# Editing a nanobody against cgi121

The target is the EKC/KEOPS complex subunit cgi121 from Schizosaccharomyces pombe.

Target sequence: MILPLFPETQVHVFVYENVSNCAAIHEQLISQNPIYDYAFLDAATILYKKQVYSAIIRALEDRRDEQMKTKTIHSEVILSLSPKTEISSAFRQFSMTKKSKNIVVVKIDSKLTEEEEFERLDKLVEGNRVEFSDEELQKLIDFKVLKKNYKLDPSTLENPLASILSSIALRGYS

Starting nanobody, numbered sequentially rather than by an antibody scheme: DVQLVESGGGLVQAGGSLRLSCAASGFTFSSYAMYWGRQAPGKGREWVSGISWRGGITAYASSVKGRFTISRDNAKNTLYLQMNNLKPEDTALYYCAAGLFPYSTDEADYDYWGQGTQVTVSS

All structures and binding outcomes here are computed predictions, not measurements.

1. Do the binder edits T28R and I57S help or harm predicted binding? Neither, really, so the starting sequence remains the working design. Binder R28 rests against target L170, which threonine only grazed. The smaller, polar binder S57 gives up target F6, stays against L5 and forms hydrogen bonds to E61 and R64. These polar gains may merely offset the lost hydrophobic contact.

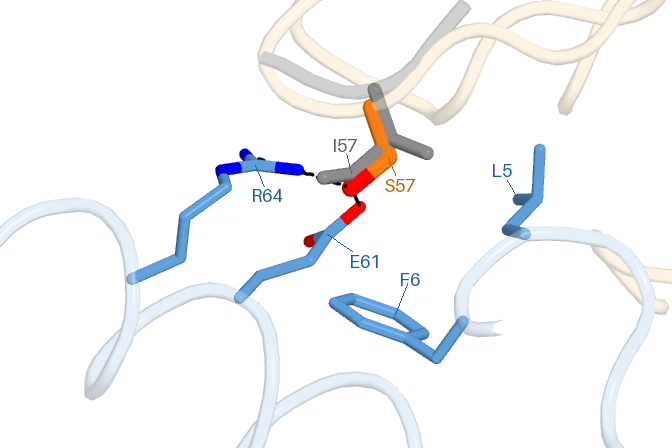
I57S beside target L5, F6, E61 and R64, with the old side chain gray, the new one orange and target residues blue. Each close-up shows one of several predicted models, with close polar atoms joined by dashes; some don't hold up in repeat predictions, and the text doesn't count them.

2. Is the variant with S31V and I57S predicted to bind better, worse or the same as the working design? Slightly better, and both edits carry forward. Binder S57 again hydrogen-bonds to target E61 and R64, and binder P102 picks up target S54. Binder V31 meets target S166 and L170 as serine did. Valine may suit the nonpolar L170, though its effect is not isolated.

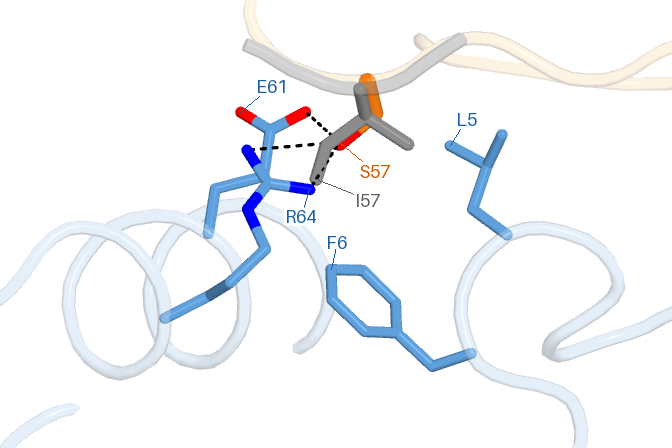
I57S with target L5, F6, E61 and R64.

3. Is the variant with V31S and A33S predicted to be the better binder? No, it is comparable, and neither edit is kept. Binder S31 loses target L170 but hydrogen-bonds to S166, plausibly an even trade. Binder position 33 makes no lasting contact with the target as either alanine or serine.

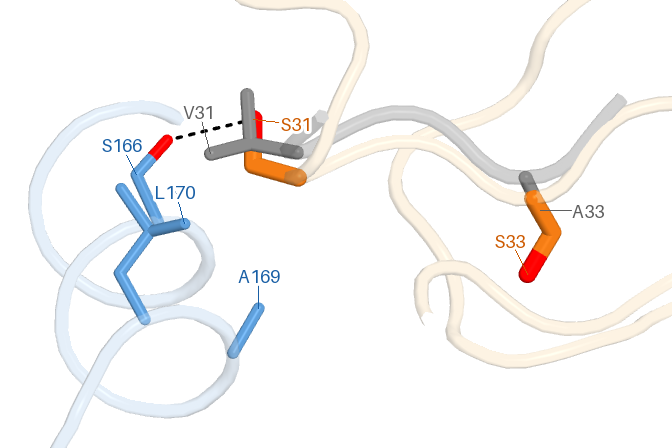
V31S and A33S with target S166, A169 and L170.

4. With V31S and S104D, is the binder expected to hold the target more tightly? No, predicted binding is weaker, and the edits are dropped. Binder S31 keeps target S166 and L170 and adds a hydrogen bond to S166, while binder position 104 stays off the target. Despite gains elsewhere, binder F101, P102 and Y103 lose target Y53, S54 and L5, respectively, so the new charge may disturb their loop, CDR3.

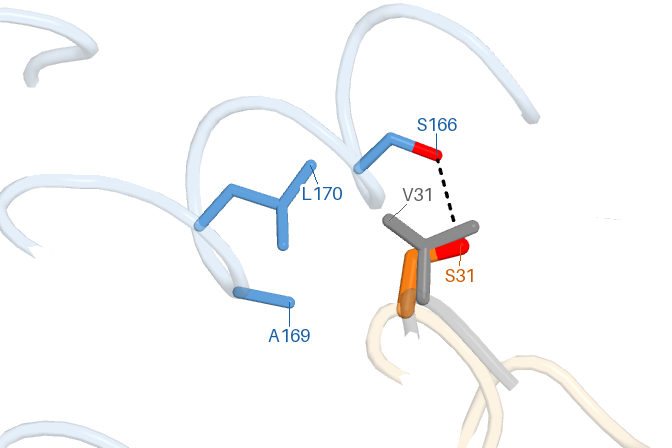
V31S with target S166, A169 and L170.

5. Does pairing V31S with G50S help or harm modelled binding? It harms it, so the working design stands. Binder position 31 still meets target S166 and L170, and the new binder S50 just brushes target L5. These contacts do not explain the decline.

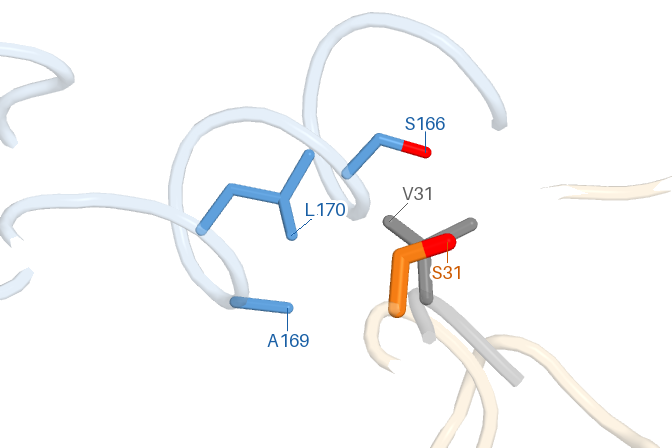
V31S beside target S166, A169 and L170.

6. Do V31S and F101Y leave predicted binding better, worse or the same? Worse, and both are set aside. Binder S31 keeps valine's neighbors, and binder Y101 lies against target K50 and Y53 as phenylalanine did. Although binder T28 and W53 gain contacts, binder S57 loses its hydrogen bond to target E61, and binder P102 and Y103 part from target S54 and L5. The added hydroxyl may shift how the binder sits.

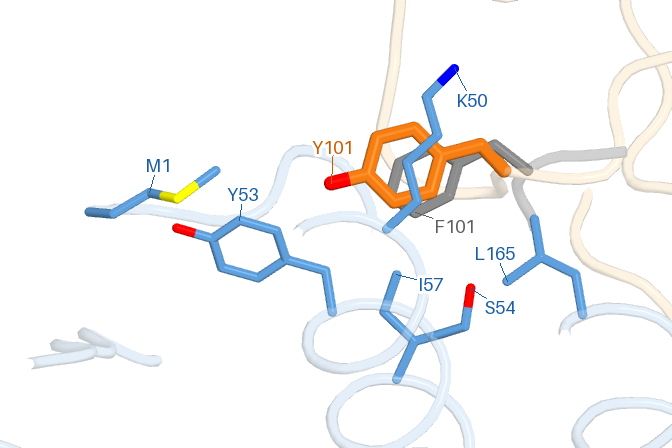
F101Y among target K50, Y53, S54, I57 and L165.

7. Are V31S and T105W predicted to make a better binder? No, a worse one, and neither is kept. Binder S31 retains target S166 and L170. Binder T105 had no stable contact, and the much larger tryptophan only skims target P4. The added bulk finds little to cover, but the contacts give no clear cause for the drop.

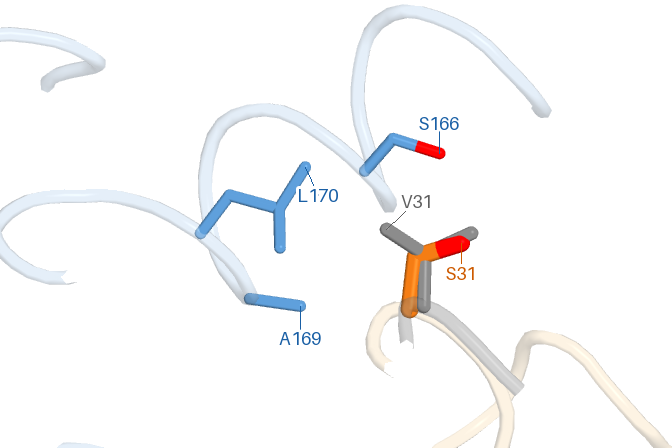
V31S near target S166, A169 and L170.

8. Is the variant with V31S and Y103L expected to bind more tightly than the working design? Yes, slightly, and it becomes the working design. Binder position 31 returns to serine with the same partners. Binder L103 touches target L5, where tyrosine touched both P4 and L5. A wholly nonpolar side chain may suit this hydrophobic target loop, even with a shorter reach.

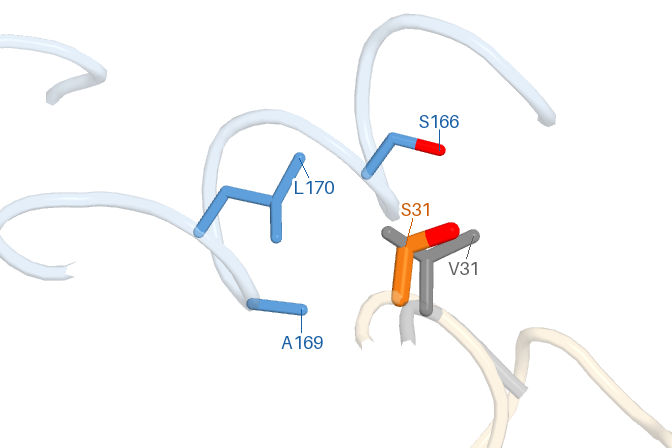
V31S alongside target S166, A169 and L170.

9. Does R54L help or harm predicted binding? It harms it greatly and is discarded. Binder R54 hydrogen-bonds to the backbone of target A169 and leans on Y173, despite lying near the positive target R58. With leucine, the binder cannot be placed reliably. Leucine's side chain cannot form that hydrogen bond, which suggests that arginine's reach and polar tip outweigh any repulsion.

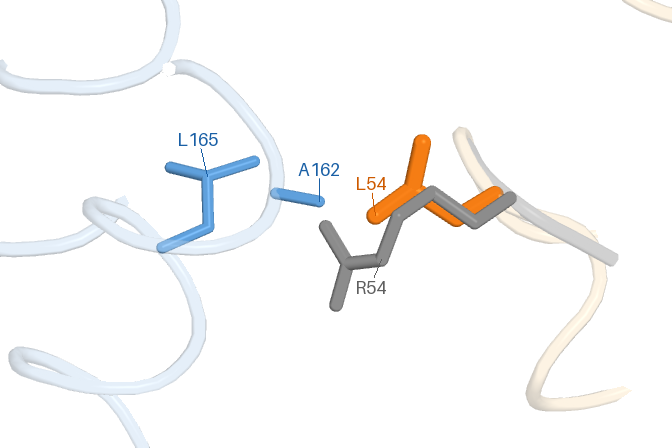
R54L with target A162 and L165, the old binder laid onto the new pose.

10. With A59V and L103Y, is modelled binding better, worse or the same? Worse, so the working design keeps A59 and L103. Binder V59 meets target P4 and L5, where alanine only grazed L5. Binder Y103 leaves target L5 for L3, Y53 and I57, and binder P102 loses target S54 as binder W53 gains contacts. As in step 8, tyrosine may fit less well, but valine could share the responsibility.

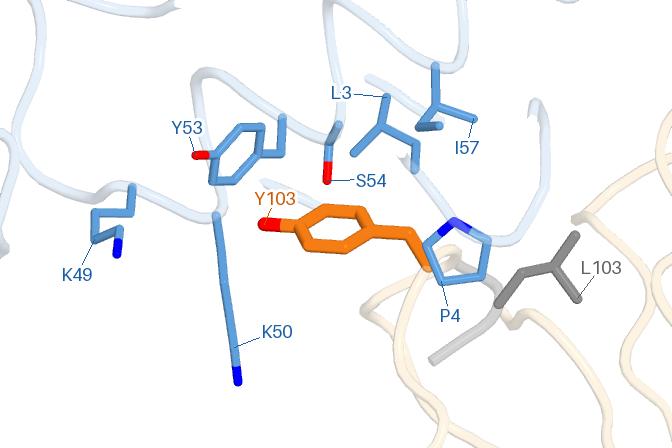
L103Y among target L3, P4, Y53 and I57.

11. Is the variant with S52T and A59L predicted to be the better binder? No, it is comparable and is not carried forward. Binder T52 preserves serine's hydroxyl and its hydrogen bond to target E61. Binder L59 reaches target P4 and L5, and binder F101 gains target I57, while binder P102 loses target S54. The extra hydrophobic contact brings no net advantage here.

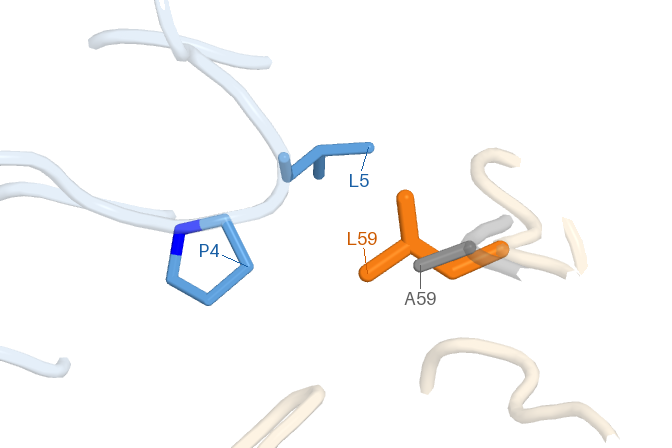
A59L beside target P4 and L5.

12. Are S52T and G56R expected to tighten binding? Yes, predicted binding is tighter, and both join the working design. Binder G56 offered only a backbone hydrogen bond to target R64. Arginine keeps it and adds salt bridges to target D62 and D65, plus hydrogen bonds to Q67 and the E61 backbone. Matching this acidic patch plausibly outweighs the nearby positive charge of R64. Binder T52 also fits more closely against target E61, so either edit may contribute.

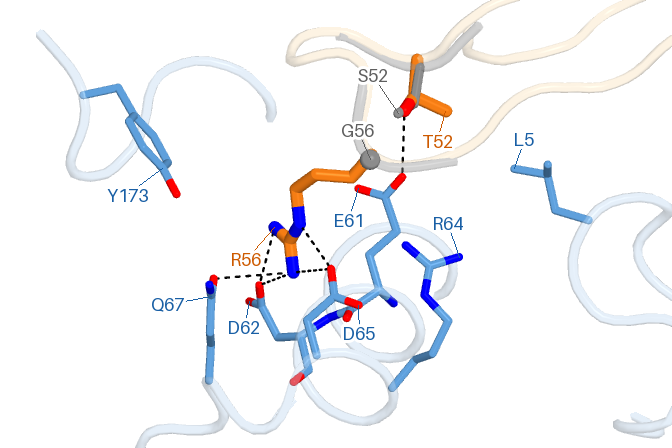
G56R and S52T with target E61, D62, R64, D65 and Q67.

13. Do S30I, R54V, S57W and F101E together help or harm predicted binding? They harm it severely, and all are dropped. No reliable placement emerges, so the new contacts are unknown. The edits remove the binder's R54 side chain from target A169 and Y173, put bulk where binder S57 bonded to target E61 and R64, and replace the ring against target K50 and Y53 with a charge. Binder S30 only skimmed target L170. No single edit can be blamed.

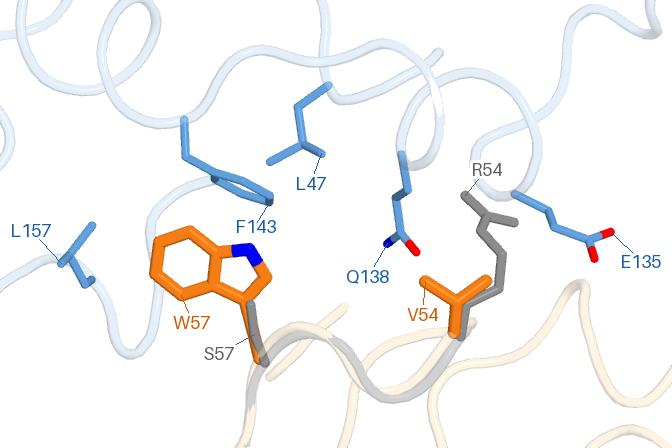
S57W and R54V with target L47, E135, Q138, F143 and L157, the old binder laid onto the new pose.

14. Is the variant with S31A, R56S, A59L and L103F predicted to bind better, worse or the same? Better, and all four carry forward. Binder S56 gives up the salt bridges but hydrogen-bonds to target E61 and keeps the backbone bond to R64. Binder A31 and F103 retain their predecessors' partners, and binder L59 brushes target P4 and L5. Binder P102 and T105 gain target S54 and P4, respectively. A better nonpolar fit may make up for the lost charge pairing.

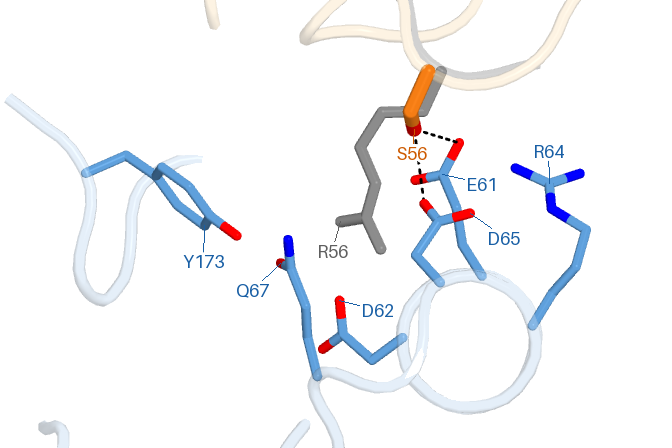
R56S with target E61, D62, R64, D65 and Q67.

15. Are G55S, S56R and A108S predicted to give a better binder? No, a worse one, and none is kept. Binder R56 restores the salt bridges to target D62 and D65, while neither new serine engages the target steadily. Binder R54 trades its bond to the target A169 backbone for polar contacts with D62 and Y173. Losing the flexible glycine beside it may reshape this loop, CDR2, although the edits are not separated.

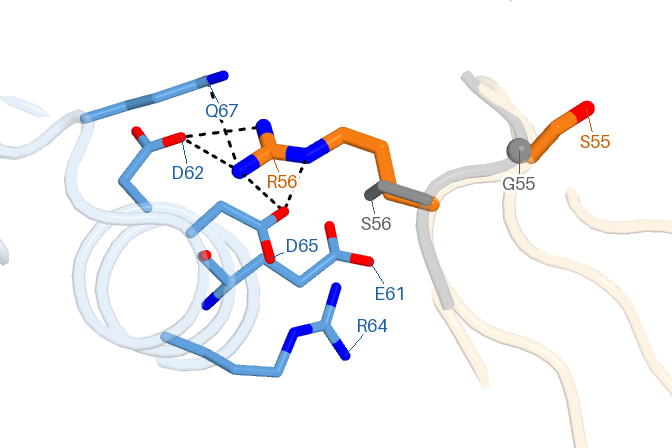
S56R and G55S with target E61, D62, R64, D65 and Q67.

16. With S30N and S56R, is the binder expected to bind more tightly than the working design? Yes, and both edits are adopted. Binder R56 again pairs with target D62 and D65 and hydrogen-bonds to Q67, while the binder S57 backbone gains a bond to target E61. Binder N30 lightly touches target Y173 as well as L170. Arginine makes the more substantial contacts, but steps 14 and 15 suggest that accompanying edits can outweigh them.

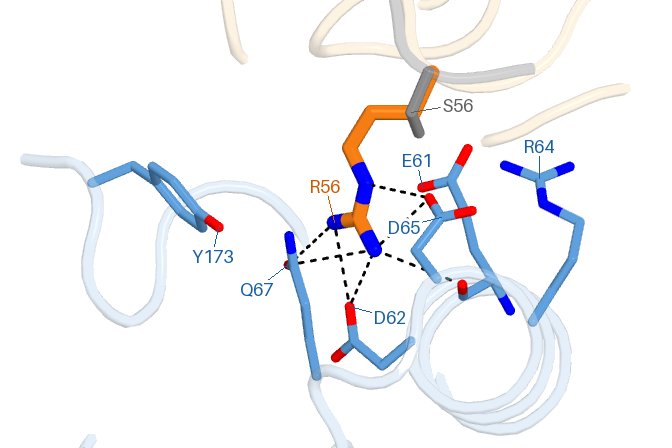
S56R with target E61, D62, R64, D65 and Q67.

17. Do N30S, G50A and A108S help or harm modelled binding? They harm it, and the working design is unchanged. Binder S30 loses the faint contact with target Y173, and binder positions 50 and 108 have no steady target partner before or after. Alongside some gains, binder F101 loses target I57 and binder T105 loses target P4. The effect may be indirect, through the binder's own shape.

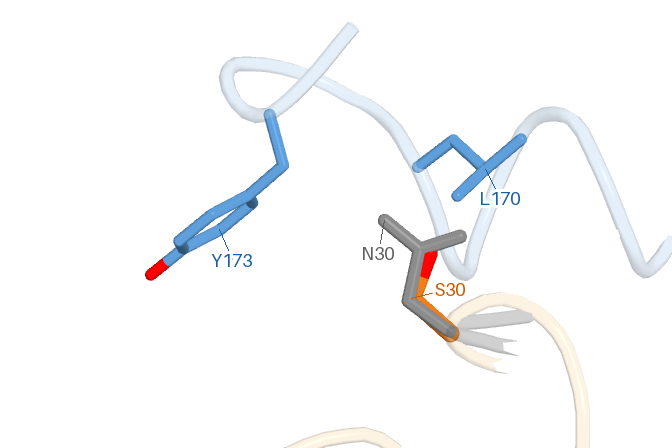
N30S beside target L170 and Y173.

18. Do T52Y and L100I make predicted binding better, worse or the same? Worse, so neither is retained. Binder Y52 lies against target L5 and I57 but forfeits the hydrogen bond to E61, and binder R56 and S57 also lose backbone-mediated bonds with that glutamate. Binder I100 keeps target L165 and loses A162. The bulky ring probably disrupts the polar network around target E61.

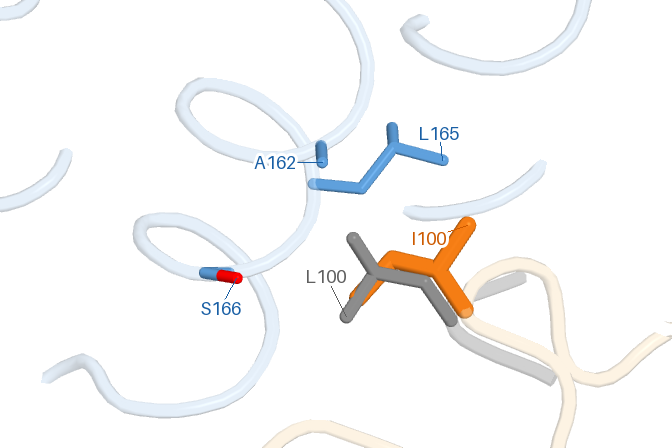
L100I with target A162, L165 and S166.

19. Is the variant with L100I, S104T and E107F predicted to be the better binder? Yes, slightly, and all three are kept. Binder I100 holds target A162 and L165 and adds S166, which binder A31 now meets too. Binder positions 104 and 107 make no lasting target contact, so their share is unclear. Isoleucine is evidently tolerated, which points toward T52Y as the trouble in step 18.

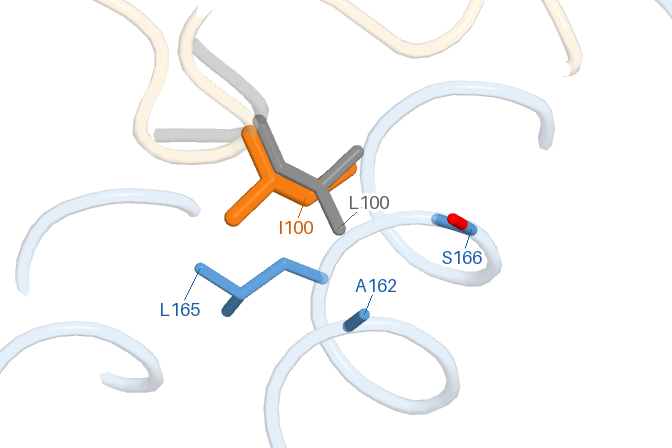
L100I beside target A162, L165 and S166.

This working design is the best overall, with a confidently modelled interface and far better predicted binding than the start. It carries S30N, S31A, S52T, G56R, I57S, A59L, L100I, Y103F, S104T and E107F.

Final sequence: DVQLVESGGGLVQAGGSLRLSCAASGFTFNAYAMYWGRQAPGKGREWVSGITWRGRSTLYASSVKGRFTISRDNAKNTLYLQMNNLKPEDTALYYCAAGIFPFTTDFADYDYWGQGTQVTVSS

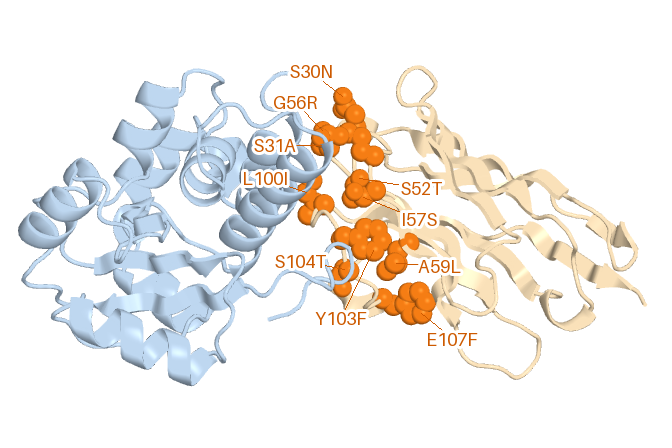
The whole final complex, with the target pale blue, the binder pale orange and side chains that differ from the start as orange spheres.

What does cgi121 want from a binder? The predictions favor a polar CDR2 facing target E61 through Q67. Small hydroxyl side chains at binder positions 52 and 57 hydrogen-bond to target E61. Arginine at binder position 56 reaches target D62 and D65, though serine also serves there. Binder W53 lies against target R58 and A169, and binder R54, against target A169 and Y173, has the clearest support from a single edit.

Elsewhere, the predictions favor mostly nonpolar side chains: isoleucine or leucine at binder position 100 against target A162 and L165, binder F101 and P102 along the target helix from K50 to I57, and phenylalanine or leucine at binder position 103 against target L5. Binder L59 covers target P4, a small residue at binder position 31 fits target S166 and L170, and binder D109 supplies a salt bridge to target K50.

The predictions disfavor an aliphatic replacement for binder R54. On the weaker evidence of combined edits, they also disfavor large rings at binder positions 52, 57 and 105, tyrosine or glutamate at 101, aspartate at 104, serine at 108, and the loss of glycine at 50 or 55.